The target is a serine/threonine protein phosphatase from Alphaproteobacteria.

Target sequence: MDDGSLRIRDAILTHPGKVRSDNEDHVLARPEEGLWAVADGMGGHANGKWSSRTIVNALEAATLPADFAAASSAAAAAVHKANERIWLKAGGQPMGSTVVVLLLRERRFAVFWAGDSRCYLLRGGKLYQLTVDHSQVQEMVASGRLTAEEAENHPMAHVLSRAVGVGPQLELDAVSDEAKVGDVFLVCSDGLTRVIPDDELATILANGNPGAAVDSLVATCLERGAPDNVSVAVVACDETTLLALA

Starting minibinder: RRRFSDEALDIFFNNSDEFYELYAKMPDEDGEEVELRFMRVLQEVPPDDPEAFERALRDFLEELRR

Structure prediction before any mutation:
Amino acid sequence: MDDGSLRIRDAILTHPGKVRSDNEDHVLARPEEGLWAVADGMGGHANGKWSSRTIVNALEAATLPADFAAASSAAAAAVHKANERIWLKAGGQPMGSTVVVLLLRERRFAVFWAGDSRCYLLRGGKLYQLTVDHSQVQEMVASGRLTAEEAENHPMAHVLSRAVGVGPQLELDAVSDEAKVGDVFLVCSDGLTRVIPDDELATILANGNPGAAVDSLVATCLERGAPDNVSVAVVACDETTLLALA
Amino acid sequence: RRRFSDEALDIFFNNSDEFYELYAKMPDEDGEEVELRFMRVLQEVPPDDPEAFERALRDFLEELRR
């Protein structure tokens, strides 16, 4: 029976990798608010780091109402505010960041994003990518000019079509649906997904322990050379256990 | 909801090999800068205007060649 509250367990980890000297990713966990985010900063001279931090700071400072729709709107508004700050700070300089946000409230989830950082859902043993990368090749897939398979190996697979801070207005894509007992969410930057294929992600997430999962994901990236910053958040939904003896 | 028309996407697709060749030879940090600059250029292109898109893309590629 799926009428009980969800017990949330979570873990986050971020690592600069083995090649980059700086970590320009930022990760946020606000488990009491049901909010997680990953932002992957872009731009030299610390501009990427500033951009991703600005997003996380705005989400951290956001006051989230209890209502799911209002909380979703407040979180999205925080990202839009960050977009304005980065755009104005840039003054024409190349800087920006991806973002992916997970909100869990009232047995529902919302995911919104800009760029190629991702959120996945593991449910019933199957891994679903909830986000669609904002990349040039993905636009070609959506229009029928490339197959999904052709896009995967395309030389331009990593060229973004959308990011936070690159224009005065930001369009965030969003999905929402019911959250269920047994769900596991993975929120991550592309330093993970460029190294670990989906079937291995599913296997690692299936152990049901967020702490062990983030450790294993990052360790696997490091074993394989971790050429980029890697950031992960794993969020598991359990059935609430009541210990009230009447 | 797509930012650009089918015609603009055709123009980008047909010129993507050149963009890839210029992009792939850059150090990672320069490549990110190029991506950001391209996205900013495209923000100023009117939606559903393939001629404006083509001009912006060709001007950008010429700038990258120096």
């Amino acid at each position: 029976m799926d009428d009980g509250s969800l017990r949330i367990r979570d873990a986050i980890l971020t690592h600069p990798g083995k090649v980059r000297s700086d970590n320009e990713d930022h990760v946020l966990a606000r488990p009491e608010e049901g909010l997680w985010a990953v932002a992957d900063g872009m731009g030299g001279h610390a501009n990427g780091k500033w951009s991703s931090r600005t997003i996380v700071n705005a989400l951290e400072a956001a006051t989230l109402p209890a209502d799911f729709a209002a909380a979703s709107s407040a979180a999205a508004a925080a990202v839009h505010k960050a977009n304005e700050r980065i755009w104005l700070k840039a003054g024409g300089q190349p800087m920006g960041s991806t973002v992916v946000v997970l909100l869990l409230r009232e047995r529902r989830f919302a995911v919104f994003w800009a760029g190629d950082s991702r959120c996945y859902l593991l449910r019933g043993g199957k891994l679903y990518q909830l986000t669609v990368d904002h990349s040039q090749v993905q636009e070609m897939v959506a229009s029928g000019r490339l197959t999904a398979e052709e896009a995967e190996n395309h030389p331009m697979a990593h060229v973004l079509s959308r990011a936070v801070g690159v224009g005065p207005q930001l369009e965030l894509d969003a999905v929402s649906d019911e959250a269920k007992v047994g769900d596991v969410f993975l929120v991550c930057s592309d330093g993970l997904t460029r190294v670990i294929p989906d079937d291995e992600l599913a296997t690692i997430l299936a152990n049901g322990n967020p702490g062990a999962a983030v450790d294993s994901l990052v360790a696997t990236c490091l074993e394989r050379g971790a050429p980029d910053n890697v950031s992960v958040a794993v969020v598991a939904c359990d059935e609430t256990t009541l210990l009230a003896l009447a | 909801r797509r930012r650009f028309s089918d015609e603009a996407l055709d123009i980008f697709f047909n010129n993507s090999d050149e963009f890839y060749e210029l992009y792939a030879k850059m150090p990672d940090e320069d490549g990110e800068e190029v991506e950001l600059r391209f996205m900013r250029v495209l923000q100023e292109v009117p939606p559903d205007d393939p001629e404006a898109f083509e001009r912006a893309l060709r001007d950008f590629l010429e700038e990258l060649r120096r």

All structures and binding effects described here are predicted by computation, and none is an experimental measurement.

## Candidate 1: M39I

Met39, in the binder's second helix, lies against target Leu160, Ser161, Arg162, Ala163 and Val166. With isoleucine there, predicted binding is far weaker than for the parent, the best design so far, and the mutation is dropped. No reliable bound arrangement emerges. In this background, the shorter, branched side chain may fit the loop less well than flexible methionine.

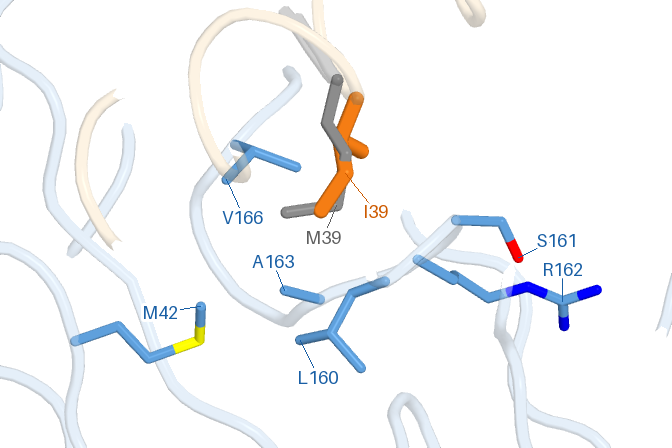
M39I beside target Leu160 to Ala163 and Val166, with the old side chain gray, the new one orange and target residues blue. Throughout, dashed lines are the polar contacts of just the one model drawn; only those that persist from model to model count as bonds in the text.

## Candidate 2: E35L

Binder Glu35, also in the second helix, contacts target Met42 and Val159 and hydrogen-bonds to the Leu160 backbone. The leucine variant scores below the parent and is set aside. It retains only the Val159 contact, and binder Leu9 loses target Met140. Leucine's side chain cannot hydrogen-bond, which probably matters beside an exposed backbone.

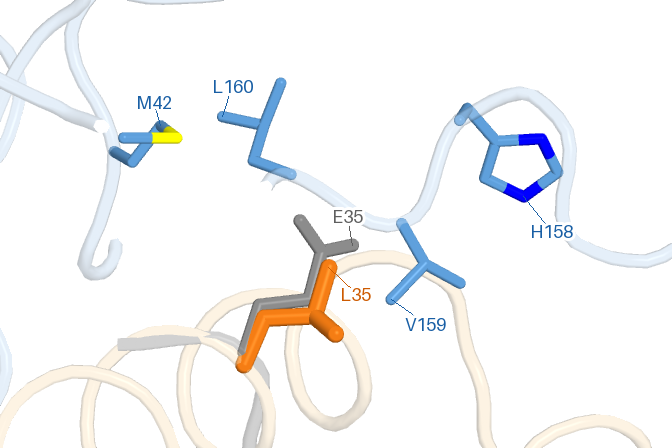
E35L with target Met42, His158, Val159 and Leu160.

## Candidate 3: E32F

In the same helix, Glu32 forms a salt bridge with target Arg20, touches Met42 and hydrogen-bonds to the Gly43 backbone, while lying near the like-charged Glu24. The candidate is a much poorer predicted binder and is discarded. Its placement on the target is uncertain, but a bulky nonpolar ring plausibly suits this largely polar site badly.

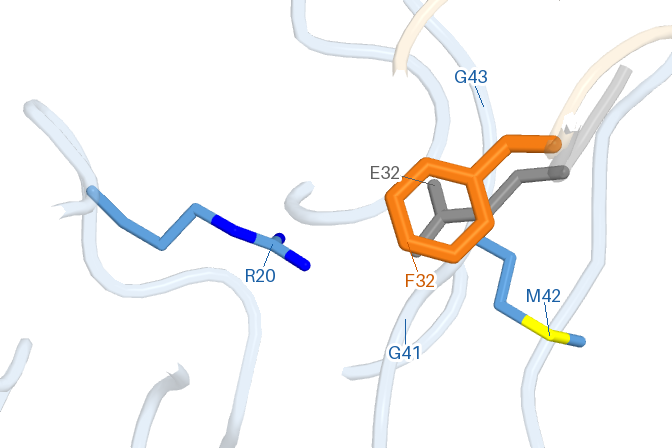
E32F with target Arg20, Gly41, Met42 and Gly43.

## Candidate 4: F19M

Phe19, in the binder's first helix, rests on target Met156 and Val159. Methionine scores far below the parent, so phenylalanine stays. The complex cannot be modelled with confidence. The ring may supply a rigid surface that supports both the interface and the binder's own fold.

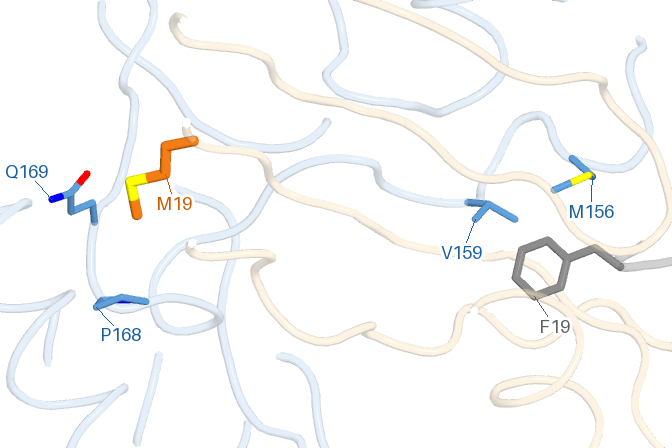
F19M, overlaid on the parent's pose, with target Met156, Val159, Pro168 and Gln169.

## Candidate 5: R1K+L9M+E35Q

The binder's terminal Arg1 pairs with target Glu171, Leu9 in the first helix touches target Met140 and Arg145, and Glu35 bonds to the target's Leu160 backbone. Predicted binding is stronger, and this candidate becomes the parent.

Lys1 has no stable partner, Met9 lies against target Glu139 and Arg145, and Gln35 preserves the glutamate's contacts. Binder Tyr20 gains packing and a hydrogen bond with target His154, while Phe19 loses target Val159. Keeping the backbone bond without a charge may help at position 35, although no mutation can be credited individually.

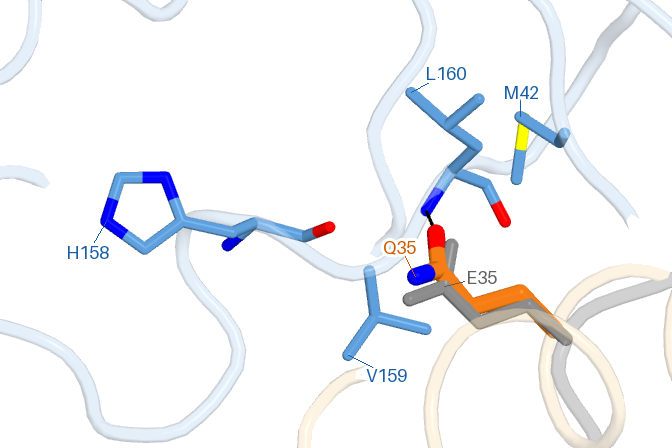
E35Q with target Met42, His158, Val159 and Leu160.

## Candidate 6: L36F

Leu36, in the binder's second helix, sits against target Met42, Pro94 and Met95. Phenylalanine makes a much poorer predicted binder and is not kept. The ring reaches further, to target Gly96 and Val166, and binder Arg40 gains a bond to the target's Gly92 backbone. However, binder Glu32 loses its salt bridge to target Arg20, and Gln35 loses target Met42. The extra bulk probably displaces its neighbors.

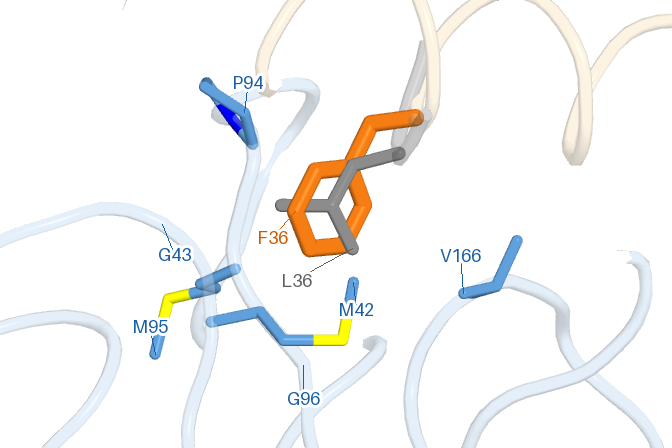
L36F with target Met42, Gly43, Pro94, Met95, Gly96 and Val166.

## Candidate 7: M9Q

Binder Met9 touches target Glu139 and Arg145. Glutamine leaves predicted binding essentially unchanged, and the parent is retained. Gln9 hydrogen-bonds to target Ser143 and Arg145, but binder Tyr20 loses its hold on target His154. These changes may offset each other.

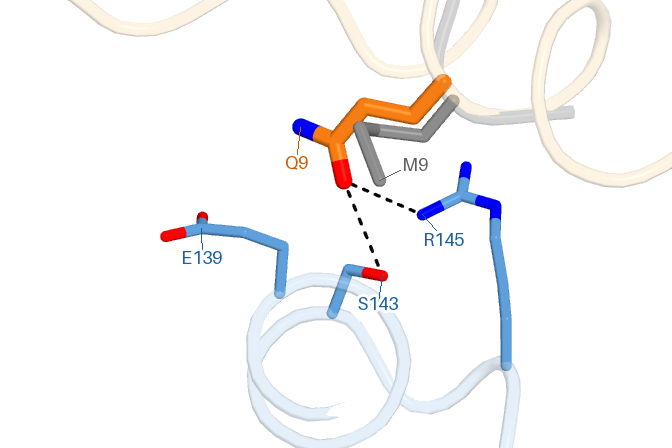
M9Q with target Glu139, Ser143 and Arg145.

## Candidate 8: Y20G

Tyr20, in the binder's first helix, hydrogen-bonds to target His154 and lies across His154, Pro155 and Met156. The glycine variant scores above the parent and replaces it. Gly20 only grazes Pro155 and Met156, while binder Ser16 now meets target Met140. Glycine usually destabilizes helices and offers no side chain, so the gain may come from letting the helix settle more comfortably against the target.

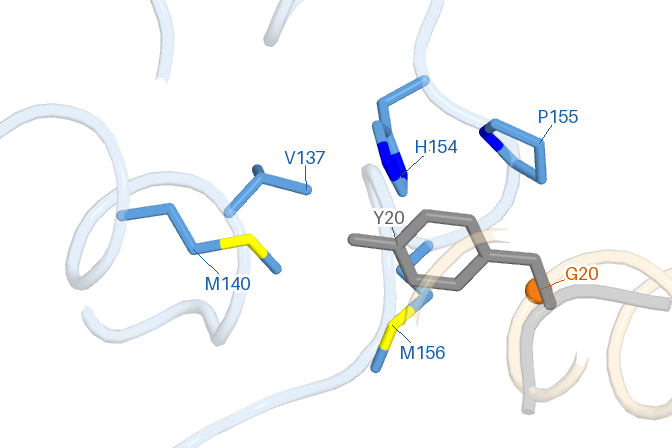
Y20G with target Val137, Met140, His154, Pro155 and Met156.

## Candidate 9: E33A

Glu33, in the binder's second helix, touches target Pro94. The alanine variant scores about level with the parent and is not adopted. Ala33 still reaches Pro94, suggesting that this contact needs neither length nor charge. Binder Asp28 loses its salt bridge to target Arg20 with no evident cost.

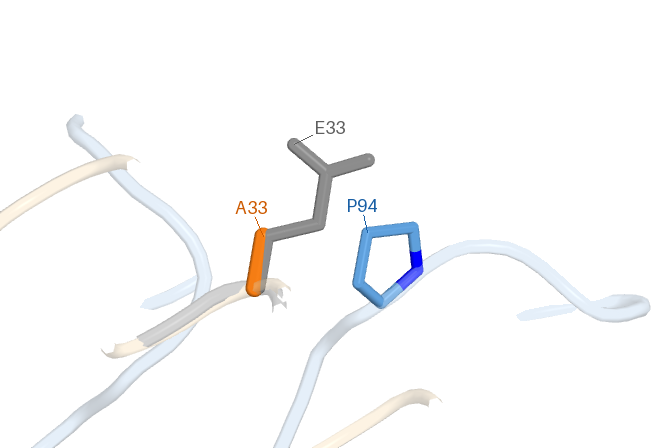
E33A with target Pro94.

## Candidate 10: R2Q+F19M+D28T+E32M

Binder Arg2 brushes target Glu171, Phe19 rests on target Met156, and Asp28 and Glu32 both pair with target Arg20. Together the mutations weaken predicted binding, and none is kept.

Gln2 touches target Ser143, and Met19 still reaches Met156. Thr28 has no lasting contact, Met32 keeps only target Met42, and binder Gln35 loses packing against Met42 and Leu160. Removing both partners of Arg20 along with the Gly43 backbone bond may contribute, but F19M was damaging alone and could also account for the decline.

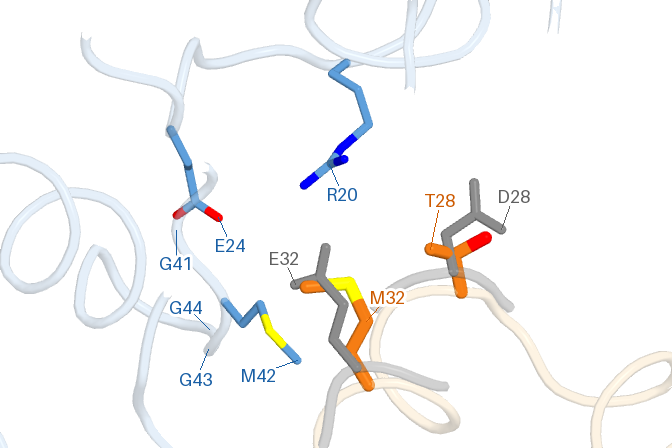
E32M and D28T with target Arg20, Glu24 and Gly41 to Gly44.

## Candidate 11: M9Q

Binder Met9, still against target Glu139 and Arg145, is changed to glutamine in the parent that carries Gly20. The result is a better predicted binder and is carried forward. Gln9 both packs against Arg145 and hydrogen-bonds to it, although binder Asp28 loses its pairing with target Arg20. The same mutation was neutral in candidate 7, possibly because it then cost Tyr20 contacts that this parent no longer has.

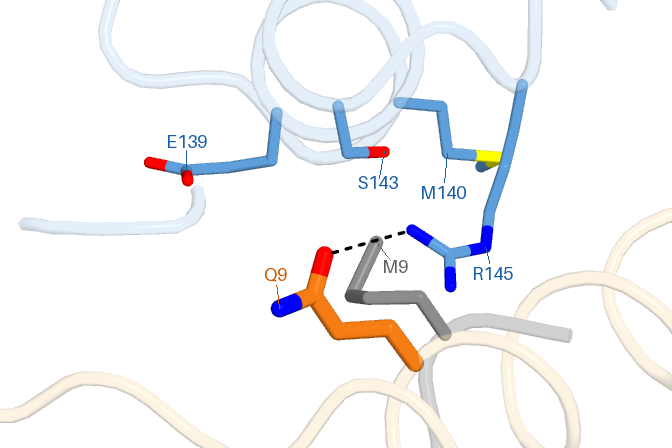
M9Q with target Glu139, Met140, Ser143 and Arg145.

## Candidate 12: K1M+E21K+A24Q+E33A

Binder Lys1 and Glu21 make only glancing contact with target Glu171 and Pro155, respectively. Ala24, in the first helix, has no consistent partner, and Glu33 touches target Pro94. This combination scores above the parent and takes its place.

The Met1 backbone hydrogen-bonds to target Glu139, and Ala33 keeps Pro94. Lys21 and Gln24 both lie against Pro155, with Gln24 also bonding to its backbone. Binder Arg2 gains a salt bridge to target Glu171, and Ser16 engages target His154 and Met156. Fuller coverage around Pro155 is a plausible cause, though only E33A has been tested alone, and it was neutral.

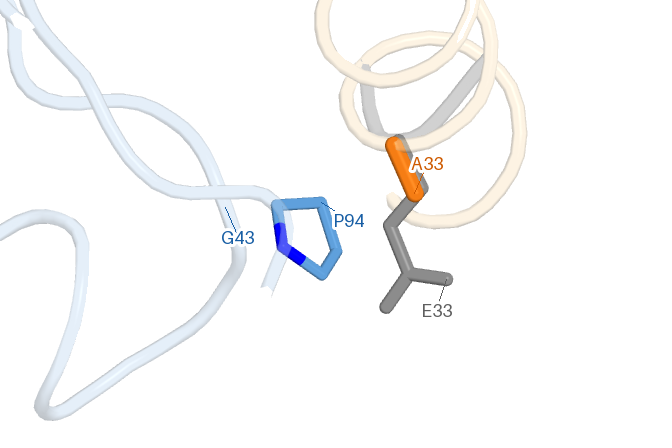
E33A with target Gly43 and Pro94.

## Candidate 13: F19E

Binder Phe19 contacts target Met156. With glutamate, predicted binding is much weaker, and the parent stands. Glu19 finds no steady partner, and binder Met1, Arg2 and Gln9 lose their polar links to target Glu139, Glu171 and Arg145. Gln9 bonds to target Ser143 instead, and binder Glu29 approaches the like-charged target Glu24. Such widespread changes suggest that the ring helps position the whole binder.

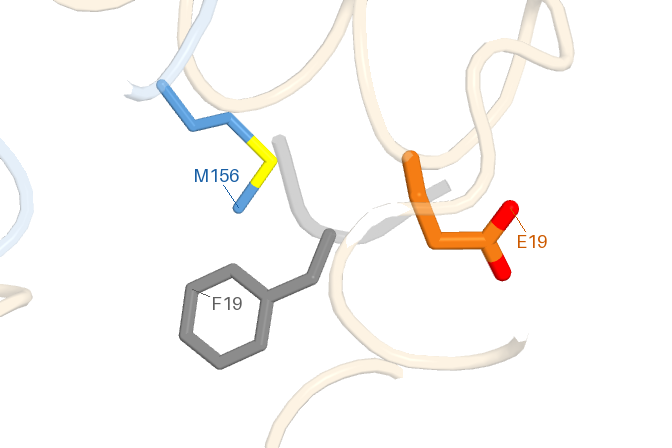
F19E with target Met156.

## Candidate 14: D17I

Asp17, in the binder's first helix, hydrogen-bonds to target His154. Isoleucine scores about the same, so aspartate remains. Ile17 lies against His154 and Pro155, and this nonpolar contact apparently compensates for the lost bond.

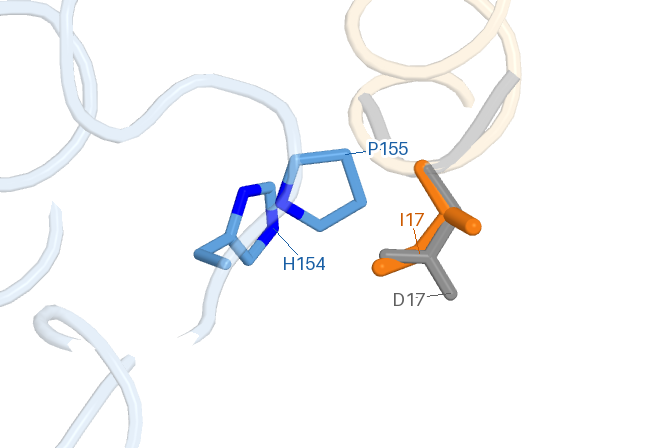
D17I with target His154 and Pro155.

## Candidate 15: E32Q

Binder Glu32 still pairs with target Arg20, lies near Glu24, touches Met42 and bonds to the Gly43 backbone. Glutamine is neither a better nor a poorer predicted binder and is not taken up. It keeps the Met42 contact and the backbone bond. Losing the attraction to Arg20 may be balanced by relief from the repulsion with Glu24.

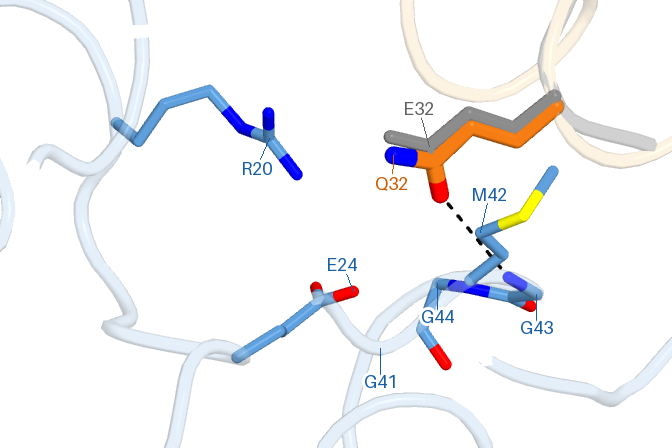
E32Q with target Arg20, Glu24 and Gly41 to Gly44.

## Candidate 16: F13M+F19R+Q35N+Q43N

In the binder's first helix, Phe13 covers target Met140, Arg145 and Leu146, and Phe19 touches Met156. In the second, Gln35 engages target Met42, Val159 and Leu160, and Gln43 touches Gly167. The candidate scores far below the parent and is rejected.

Met13 and Arg19 keep their predecessors' partners. Asn35 retains the Leu160 backbone bond but loses Met42, and Asn43 adds a bond to the target's Val166 backbone. Binder Phe12 and Ser16 both lose target Met156, and Ser16 also loses His154. Replacing Phe19 is a likely contributor given the earlier results, but its effect is not isolated here.

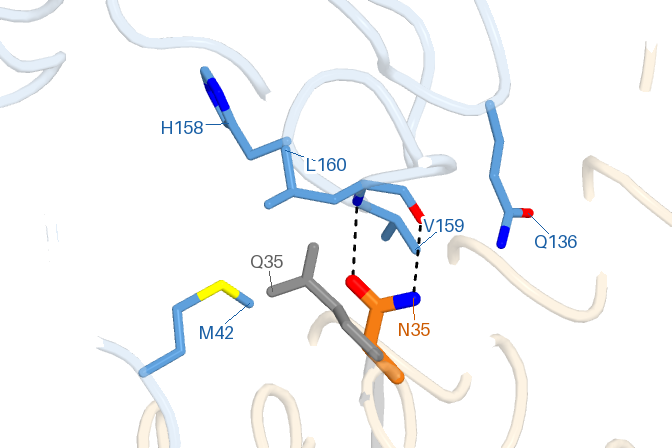
Q35N with target Met42, Gln136, His158, Val159 and Leu160.

## Candidate 17: E32Q+M39I+L42Q

Binder Glu32 engages target Arg20, Met42 and Gly43, and Met39 lies along target Leu160 to Ala163 and Val166. Binder Leu42, further along the same helix, has no regular target contact. Predicted binding is comparable to that of the parent, which is retained.

Gln32 gives up the salt bridge but bonds to the backbones of target Gly43 and Gly44, and Ile39 keeps the methionine's partners except Ala163. Binder Gln42 hydrogen-bonds to target Gln136, which binder Phe38 now also touches. Binder Phe12, Ser16 and Gln43 lose packing against target Met140, Met156 and Gly167, respectively. M39I is tolerated here, unlike in candidate 1, perhaps because the new contacts or the changed parent compensate.

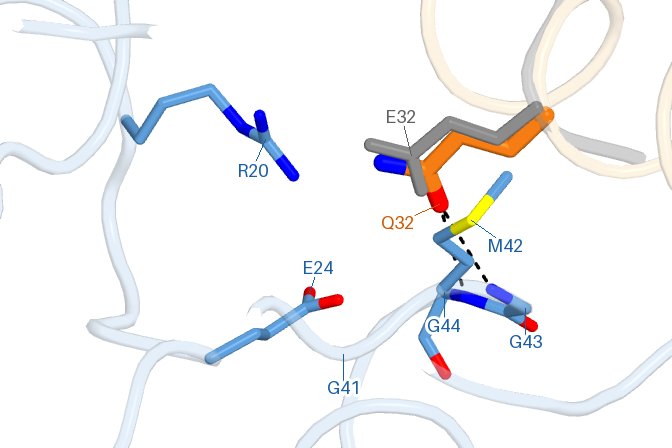
E32Q with target Arg20, Glu24 and Gly41 to Gly44.

## The resulting design

The best design overall is candidate 12, which differs from the start by R1M+L9Q+Y20G+E21K+A24Q+E33A+E35Q. It is a far better predicted binder than the starting design, and its interface is modelled with confidence.

Final sequence: MRRFSDEAQDIFFNNSDEFGKLYQKMPDEDGEAVQLRFMRVLQEVPPDDPEAFERALRDFLEELRR

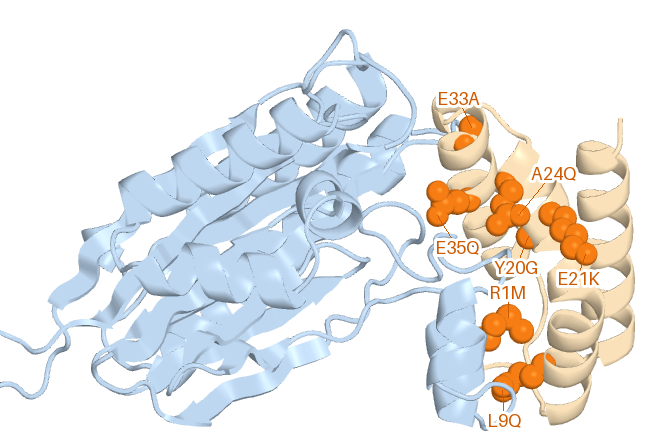
The final complex, with the target pale blue, the binder pale orange and side chains that differ from the start as orange spheres.

## What the predictions favor

On the binder's first helix, the predictions favor aromatic side chains over the target's nonpolar surface around Met140, Leu146 and Met156. Binder Phe12, Phe13 and Phe19 cover it, and Tyr23 reaches target Val159. The evidence is strongest for Phe19, since every candidate replacing it scores lower. Glycine is preferred to tyrosine at position 20, while position 17 accepts aspartate or isoleucine. Polar groups suit the margins, where binder Gln9 and Asp10 meet target Arg145, and Lys21 and Gln24 meet target Pro155. The latter pair was tested only in combination.

On the second helix, the predictions favor side chains that can hydrogen-bond to the target's backbone: glutamate or glutamine at position 32 for Gly43, and at position 35 for Leu160. Neither needs a charge. Position 36 prefers leucine to phenylalanine against target Met42, Pro94 and Met95, and alanine suffices at 33. Methionine is the safer choice at 39, where tolerance of isoleucine depends on the rest of the sequence.

The changes to avoid are removing the ring at binder position 19, placing nonpolar side chains at 32 or 35, and adding bulk at 36. Extra contacts do not guarantee stronger predicted binding, and a mutation's effect in one parent may not carry over to another.